User: How can a nanobody grip a site where acidic and basic side chains lie among aromatic rings and small hydrophobic patches? The target is enterobactin synthase component D from Xanthomonas.

Target sequence: MQIATGNAREPIWPKTAVGSISHTHRLAMSAVAPADRWRGIGIDLEHLADPDAQAALRARVVNASELALLQTLHDAGDATLDALLTLVFSAKESLFKASFAVVGRYFDFSAEQVTGVNVAAGCLQLRLCESLCPSLPADHLCPVGFGWVDPQTVVTYRVW

Starting nanobody: QVQLVESGGGSVQAGGSLRLSCAASGSTSSLLAMAWFRQAPGKGREGVAVIYRGPLYADAVKGRFTISQDNAKNTLYLQMNSLKPEDTAMYYCAARSTFIDLLYFFDPEEYDYWGQGTQVTVSS

Model: It has to cover nonpolar surface while finding partners for the charges it buries. All structures and binding changes here are computed predictions, not observations. Numbering runs sequentially along each chain, with no antibody scheme. Each swap is made in the best binder so far, called the template.

User: What does p.Tyr52Thr do? In CDR2, Tyr52 hydrogen-bonds to target Glu93 and rests against it and Phe109.

Model: The design ranks far worse and cannot be placed reliably on the target. Threonine is probably too short to replace the ring and its distant hydroxyl.

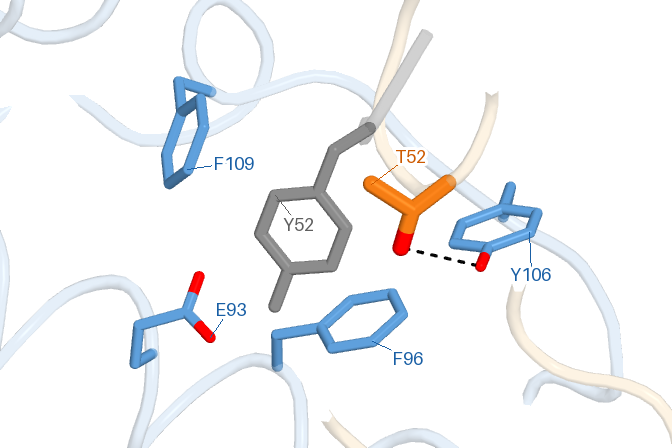
The p.Tyr52Thr swap, with the old side chain gray, the new one orange, and target Glu93, Phe96, Tyr106 and Phe109 blue. These views use one predicted model apiece and draw its polar contacts as dashes; the text counts only contacts that most of the models share.

User: And p.Arg53Lys? Arg53 forms salt bridges with target Glu93 and Glu112, hydrogen-bonds to the Lys92 and Phe107 backbones, and lies against Phe96, Phe107 and Phe109.

Model: This is predicted to weaken binding greatly, and no dependable pose emerges. Lysine keeps the charge, so arginine's flat, hydrogen-bonding guanidinium group likely matters too.

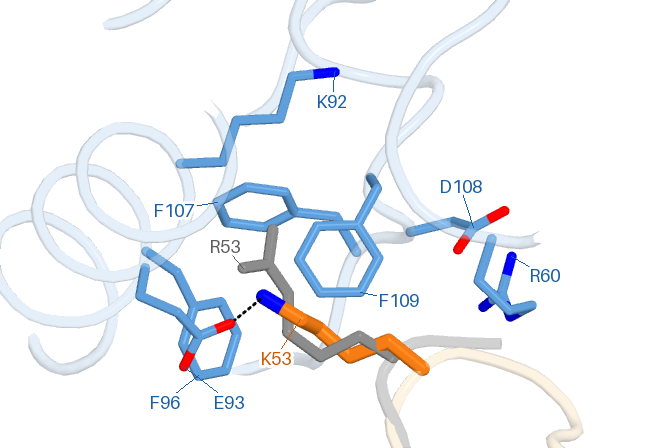
The p.Arg53Lys swap among target Lys92, Glu93, Phe96, Phe107 and Phe109.

User: What about p.Gly54Gln with p.Thr98Ala? Gly54 grazes target Arg60 and Asp108, while Thr98 in CDR3 has no lasting contact.

Model: The pair ranks far worse. Its placement is uncertain, and the effects of the two swaps cannot be separated.

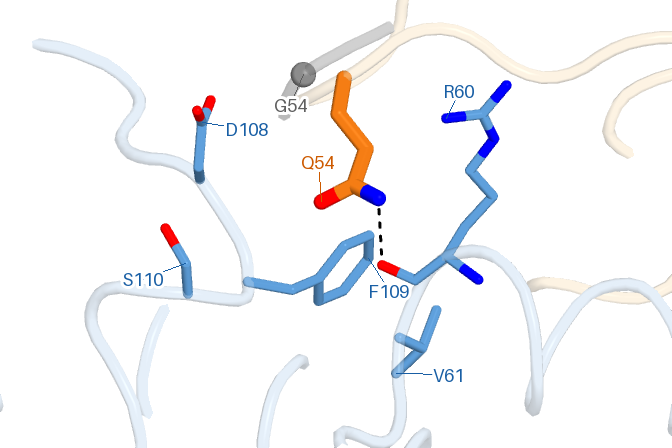
The p.Gly54Gln swap near target Arg60, Asp108 and Phe109.

User: In CDR3, Tyr104 lies against target Asp50 and Ala53. What follows from p.Tyr104His?

Model: The modelled interface improves, and this design becomes the template. His104 hydrogen-bonds to Asp50, suggesting that the smaller ring positions a donor well for that carboxylate. Binder Asp101 also meets target His25 and loses its close approach to the like-charged Glu46.

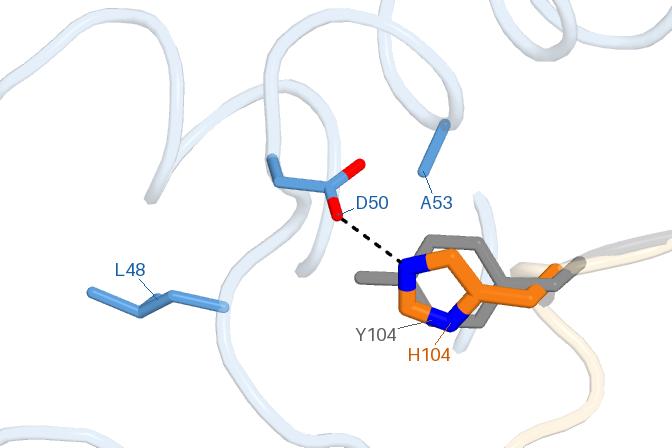
The p.Tyr104His swap beside target Leu48, Asp50 and Ala53.

User: How does p.Gly54Leu fare, where glycine only brushes target Arg60 and Asp108?

Model: It ranks far worse. Leucine reaches target Arg60, Phe89 and Phe109, but the binder shifts: its Tyr52 leaves target Tyr106 and Phe109, and its Pro55 loses a backbone hydrogen bond to Arg60. The added bulk seems to displace its neighbours.

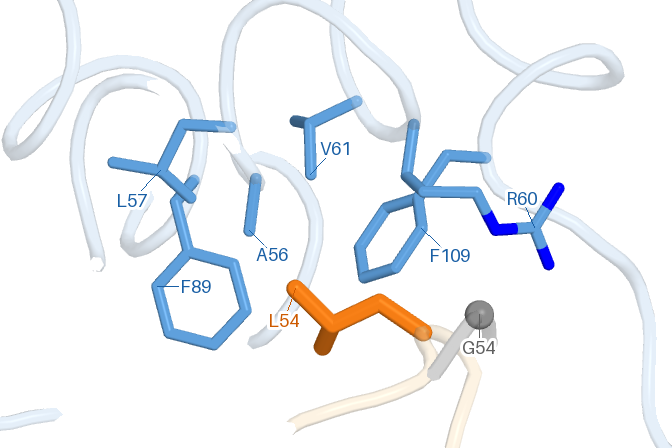
The p.Gly54Leu swap near target Arg60, Phe89 and Phe109, with the old binder laid onto the new pose.

User: What of p.Ser30Tyr with p.Thr98Met? Ser30 in CDR1 has no regular partner, and Thr98 now touches target Ala8.

Model: The modelled interface deteriorates. Tyr30 meets target Ala8 and Glu10, but Met98 makes no stable contact, and binder Ile100 and Asp101 leave target His25. Those losses may outweigh the gains, though either swap could be responsible.

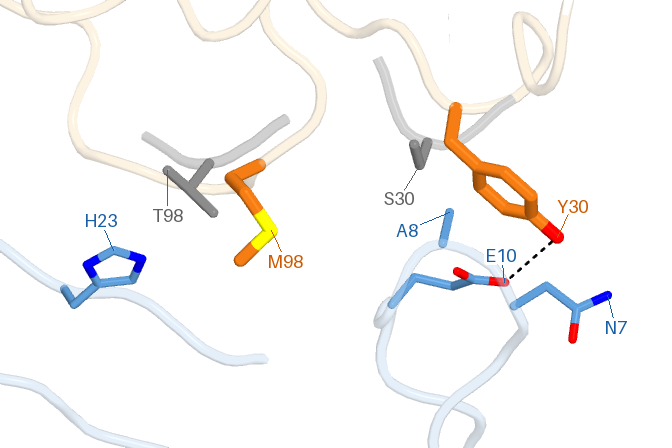
The p.Ser30Tyr and p.Thr98Met swaps near target Ala8, Glu10 and His23.

User: And p.Leu32Phe with p.Leu56Tyr? Leu32 in CDR1 skims target Tyr106, while Leu56 in CDR2 rests on target Ala56 and Arg60.

Model: Together they are predicted to weaken binding sharply. Phe32 lies against Tyr106 and hydrogen-bonds to it through its own backbone, while Tyr56 keeps only Arg60. The pose shifts and binder Ile100 leaves target His23 and His25, perhaps to accommodate the larger rings.

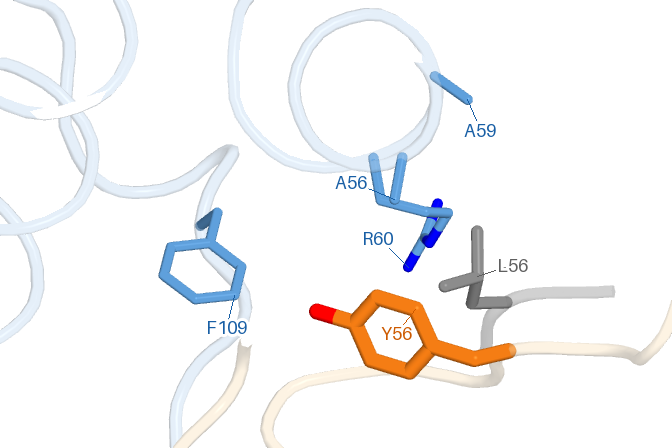
The p.Leu56Tyr swap beside target Ala56, Ala59 and Arg60.

User: What does p.Gly54Glu do at glycine's slight contact with target Arg60 and Asp108?

Model: The design ranks far worse, with no trustworthy pose. Since charged and nonpolar replacements both fare badly, this position probably needs glycine's small size or backbone freedom.

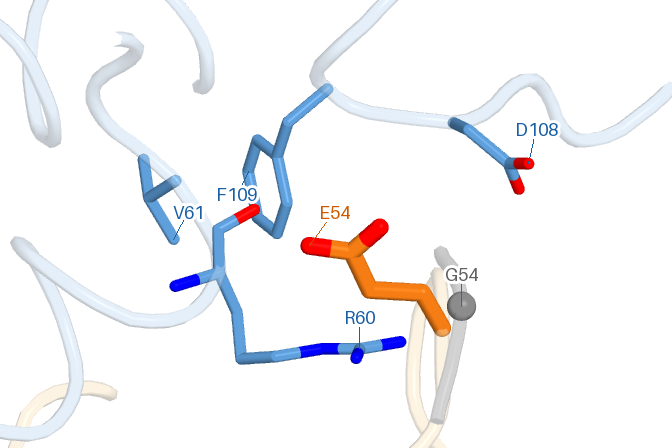
The p.Gly54Glu swap near target Arg60, Val61, Asp108 and Phe109.

User: Suppose p.Leu56Tyr comes with p.Phe99His? Leu56 contacts target Ala56 and Arg60, and Phe99 in CDR3 just reaches target His23.

Model: This ranks worse. Tyr56 again keeps only Arg60, while His99 hydrogen-bonds to target Glu93. The binder shifts and its Ile100 loses His23 and His25. That recurring loss casts suspicion on Tyr56, although no design isolates it.

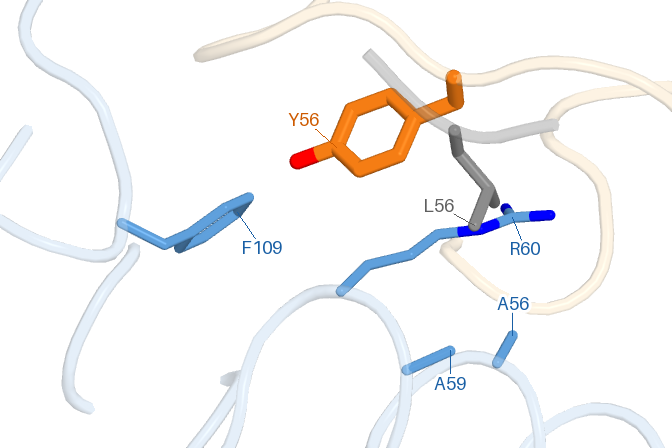
The p.Leu56Tyr swap with target Ala56, Arg60 and Phe109.

User: What about p.Leu32Arg with p.Thr98Asp? Leu32 grazes target Tyr106, and Thr98 sits against target Ala8.

Model: The pair is predicted to strengthen binding and joins His104 in the template. Arg32 only brushes Tyr106, and Asp98 only brushes target Arg9. In the shifted pose, binder Ser97 settles against Arg9, while binder Leu103 leaves target Ala49. Attraction between Asp98 and Arg9 may help, but such light contacts explain little, and neither swap can take the credit alone.

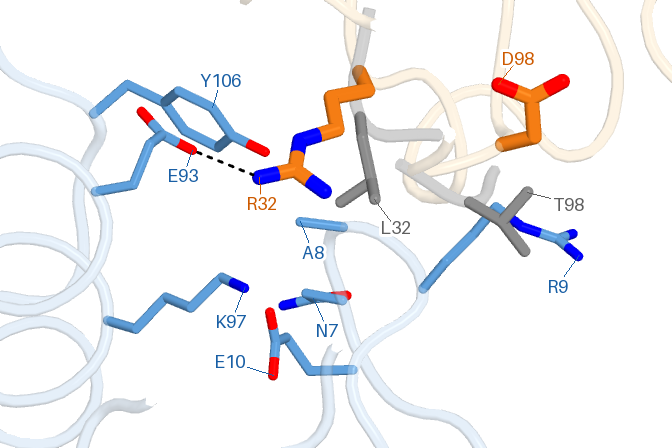
The p.Leu32Arg and p.Thr98Asp swaps near target Ala8, Arg9 and Tyr106.

User: How about p.Ser30Ala with p.Leu103Asp? Ser30 skims target Ala8 and Arg9, while Leu103 in CDR3 nestles against target Ala53, Leu57 and Phe89.

Model: The modelled interface deteriorates greatly. Ala30 has no lasting partner, and Asp103 leaves the hydrophobic patch, scarcely reaching target Glu46 and His47. The binder shifts, costing its Tyr52 and Arg53 some contacts. The penalty for burying a carboxylate is a plausible cause, though Ala30 may contribute.

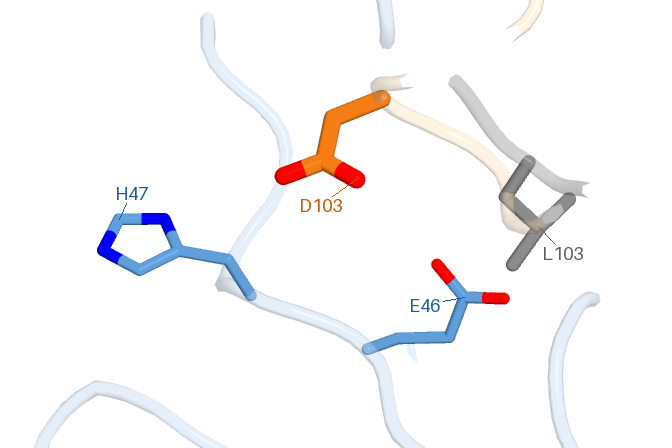
The p.Leu103Asp swap near target Glu46 and His47, with the old binder laid onto the new pose.

User: And p.Arg53Val? Arg53 retains its acidic and aromatic partners here, and also contacts target Arg60 and Tyr106.

Model: The design ranks far worse and has no reliable placement. Valine is short and uncharged, so it presumably cannot sustain that network.

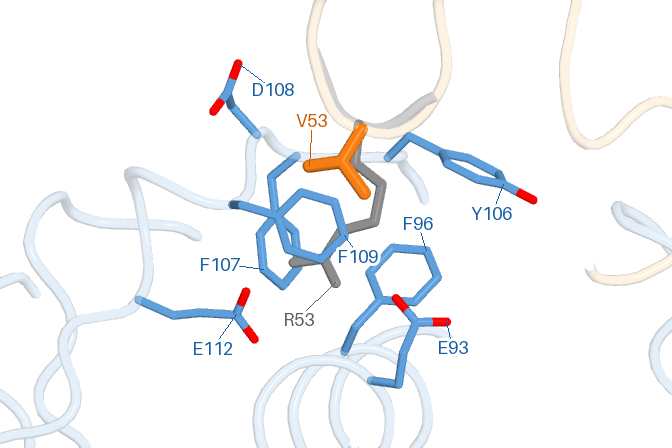
The p.Arg53Val variant laid onto the earlier design's pose, near target Glu93, Phe96, Phe109 and Glu112.

User: What if p.Arg53Tyr accompanies p.Gly54Gln, changing both that network and glycine's light touch on target Arg60 and Asp108?

Model: This is predicted to weaken binding greatly. In a different pose, Tyr53 meets target Phe96 and Lys97. Gln54 lies against target Phe96 and Phe109 and hydrogen-bonds to Glu112 and the Phe107 and Asp108 backbones. It inherits some of arginine's partners, but these neutral residues apparently cannot make up for the salt bridges.

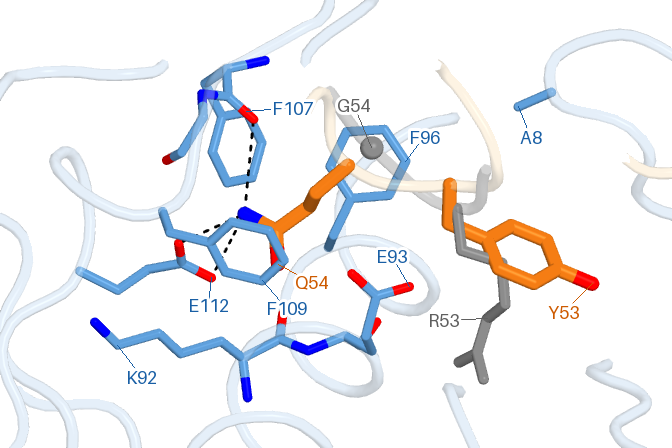
The p.Arg53Tyr and p.Gly54Gln swaps near target Phe96, Phe109 and Glu112, with the old binder laid onto the new pose.

User: What does p.Leu103Arg do where leucine covers target Ala53, Leu57 and Phe89?

Model: It ranks far worse. Arg103 lies against target His47 instead, the pose shifts, and binder Ile100 leaves target His23 and Thr24. Both charges abandon the patch, suggesting that it needs a nonpolar partner.

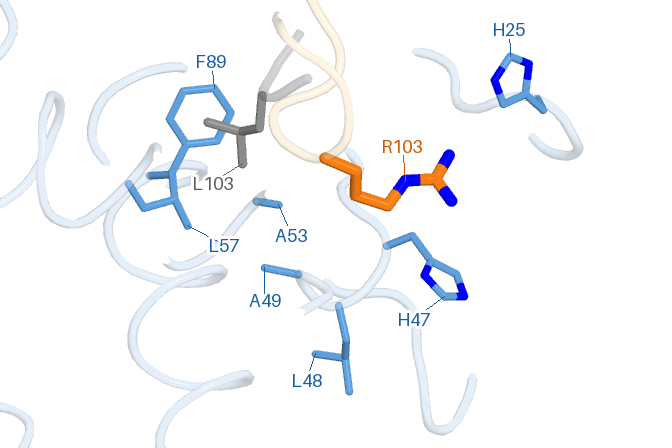
The p.Leu103Arg swap among target His47, Ala53, Leu57 and Phe89.

User: And p.His104Tyr? His104 touches target Asp50 and hydrogen-bonds to it.

Model: The modelled interface deteriorates. Tyrosine rests on target Asp50 and Ala53 without that hydrogen bond, supporting the idea that the bond gives histidine its advantage.

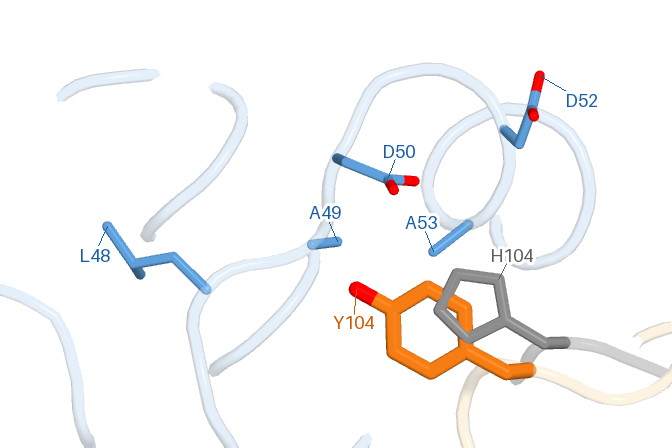
The p.His104Tyr swap beside target Ala49, Asp50 and Ala53.

User: What about p.Pro55Gln in CDR2? The Pro55 backbone hydrogen-bonds to target Arg60.

Model: The ranking is essentially unchanged, so the template keeps proline. Some contacts change elsewhere, but Gln55 preserves the bond, probably because it does not depend on the side chain.

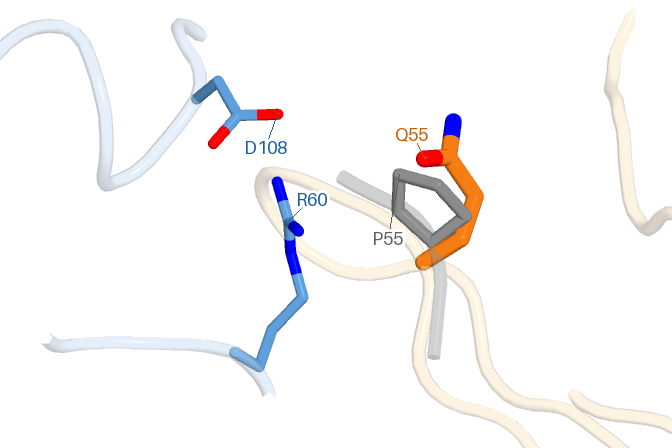
The p.Pro55Gln swap near target Arg60 and Asp108.

User: Which design is best overall?

Model: The template carrying p.Leu32Arg, p.Thr98Asp and p.Tyr104His. It ranks far better than the start, and its interface is predicted with moderate confidence.

Final sequence: QVQLVESGGGSVQAGGSLRLSCAASGSTSSLRAMAWFRQAPGKGREGVAVIYRGPLYADAVKGRFTISQDNAKNTLYLQMNSLKPEDTAMYYCAARSDFIDLLHFFDPEEYDYWGQGTQVTVSS

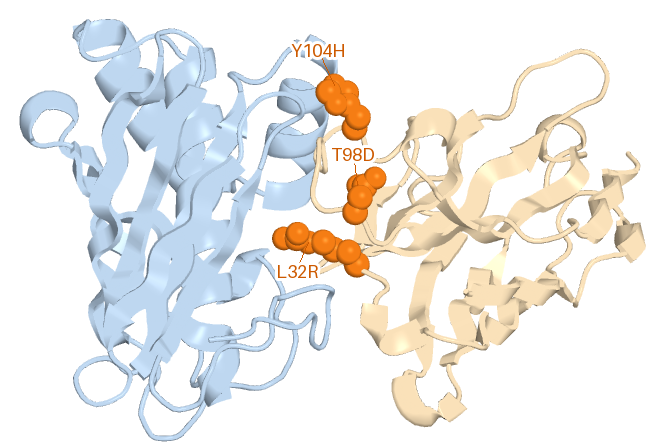
The final complex, with the target pale blue, the binder pale orange and side chains that differ from the start as orange spheres.

User: What does this target want from a binder?

Model: In CDR2, the predictions favor Tyr52 and Arg53, whose flat groups suit the target's aromatic cluster around Phe109. Both engage target Glu93, and arginine also pairs with Glu112. Beside them, binder position 54 is best left as glycine, position 55 tolerates glutamine, and Leu56 covers target Ala59 and Arg60.

In CDR3, they favor nonpolar Leu103 against target Ala53, Leu57 and Phe89, and His104 bonded to target Asp50, with binder Ile100 lying along target His23, Thr24 and His25. Binder Arg32 and Asp98 are supported only as a pair.

The predictions argue against shortening binder Tyr52, replacing Arg53 even with lysine, enlarging Gly54 or putting a charge at position 103, and more tentatively against tyrosine at position 56. A new contact often fails to repay the loss of established ones.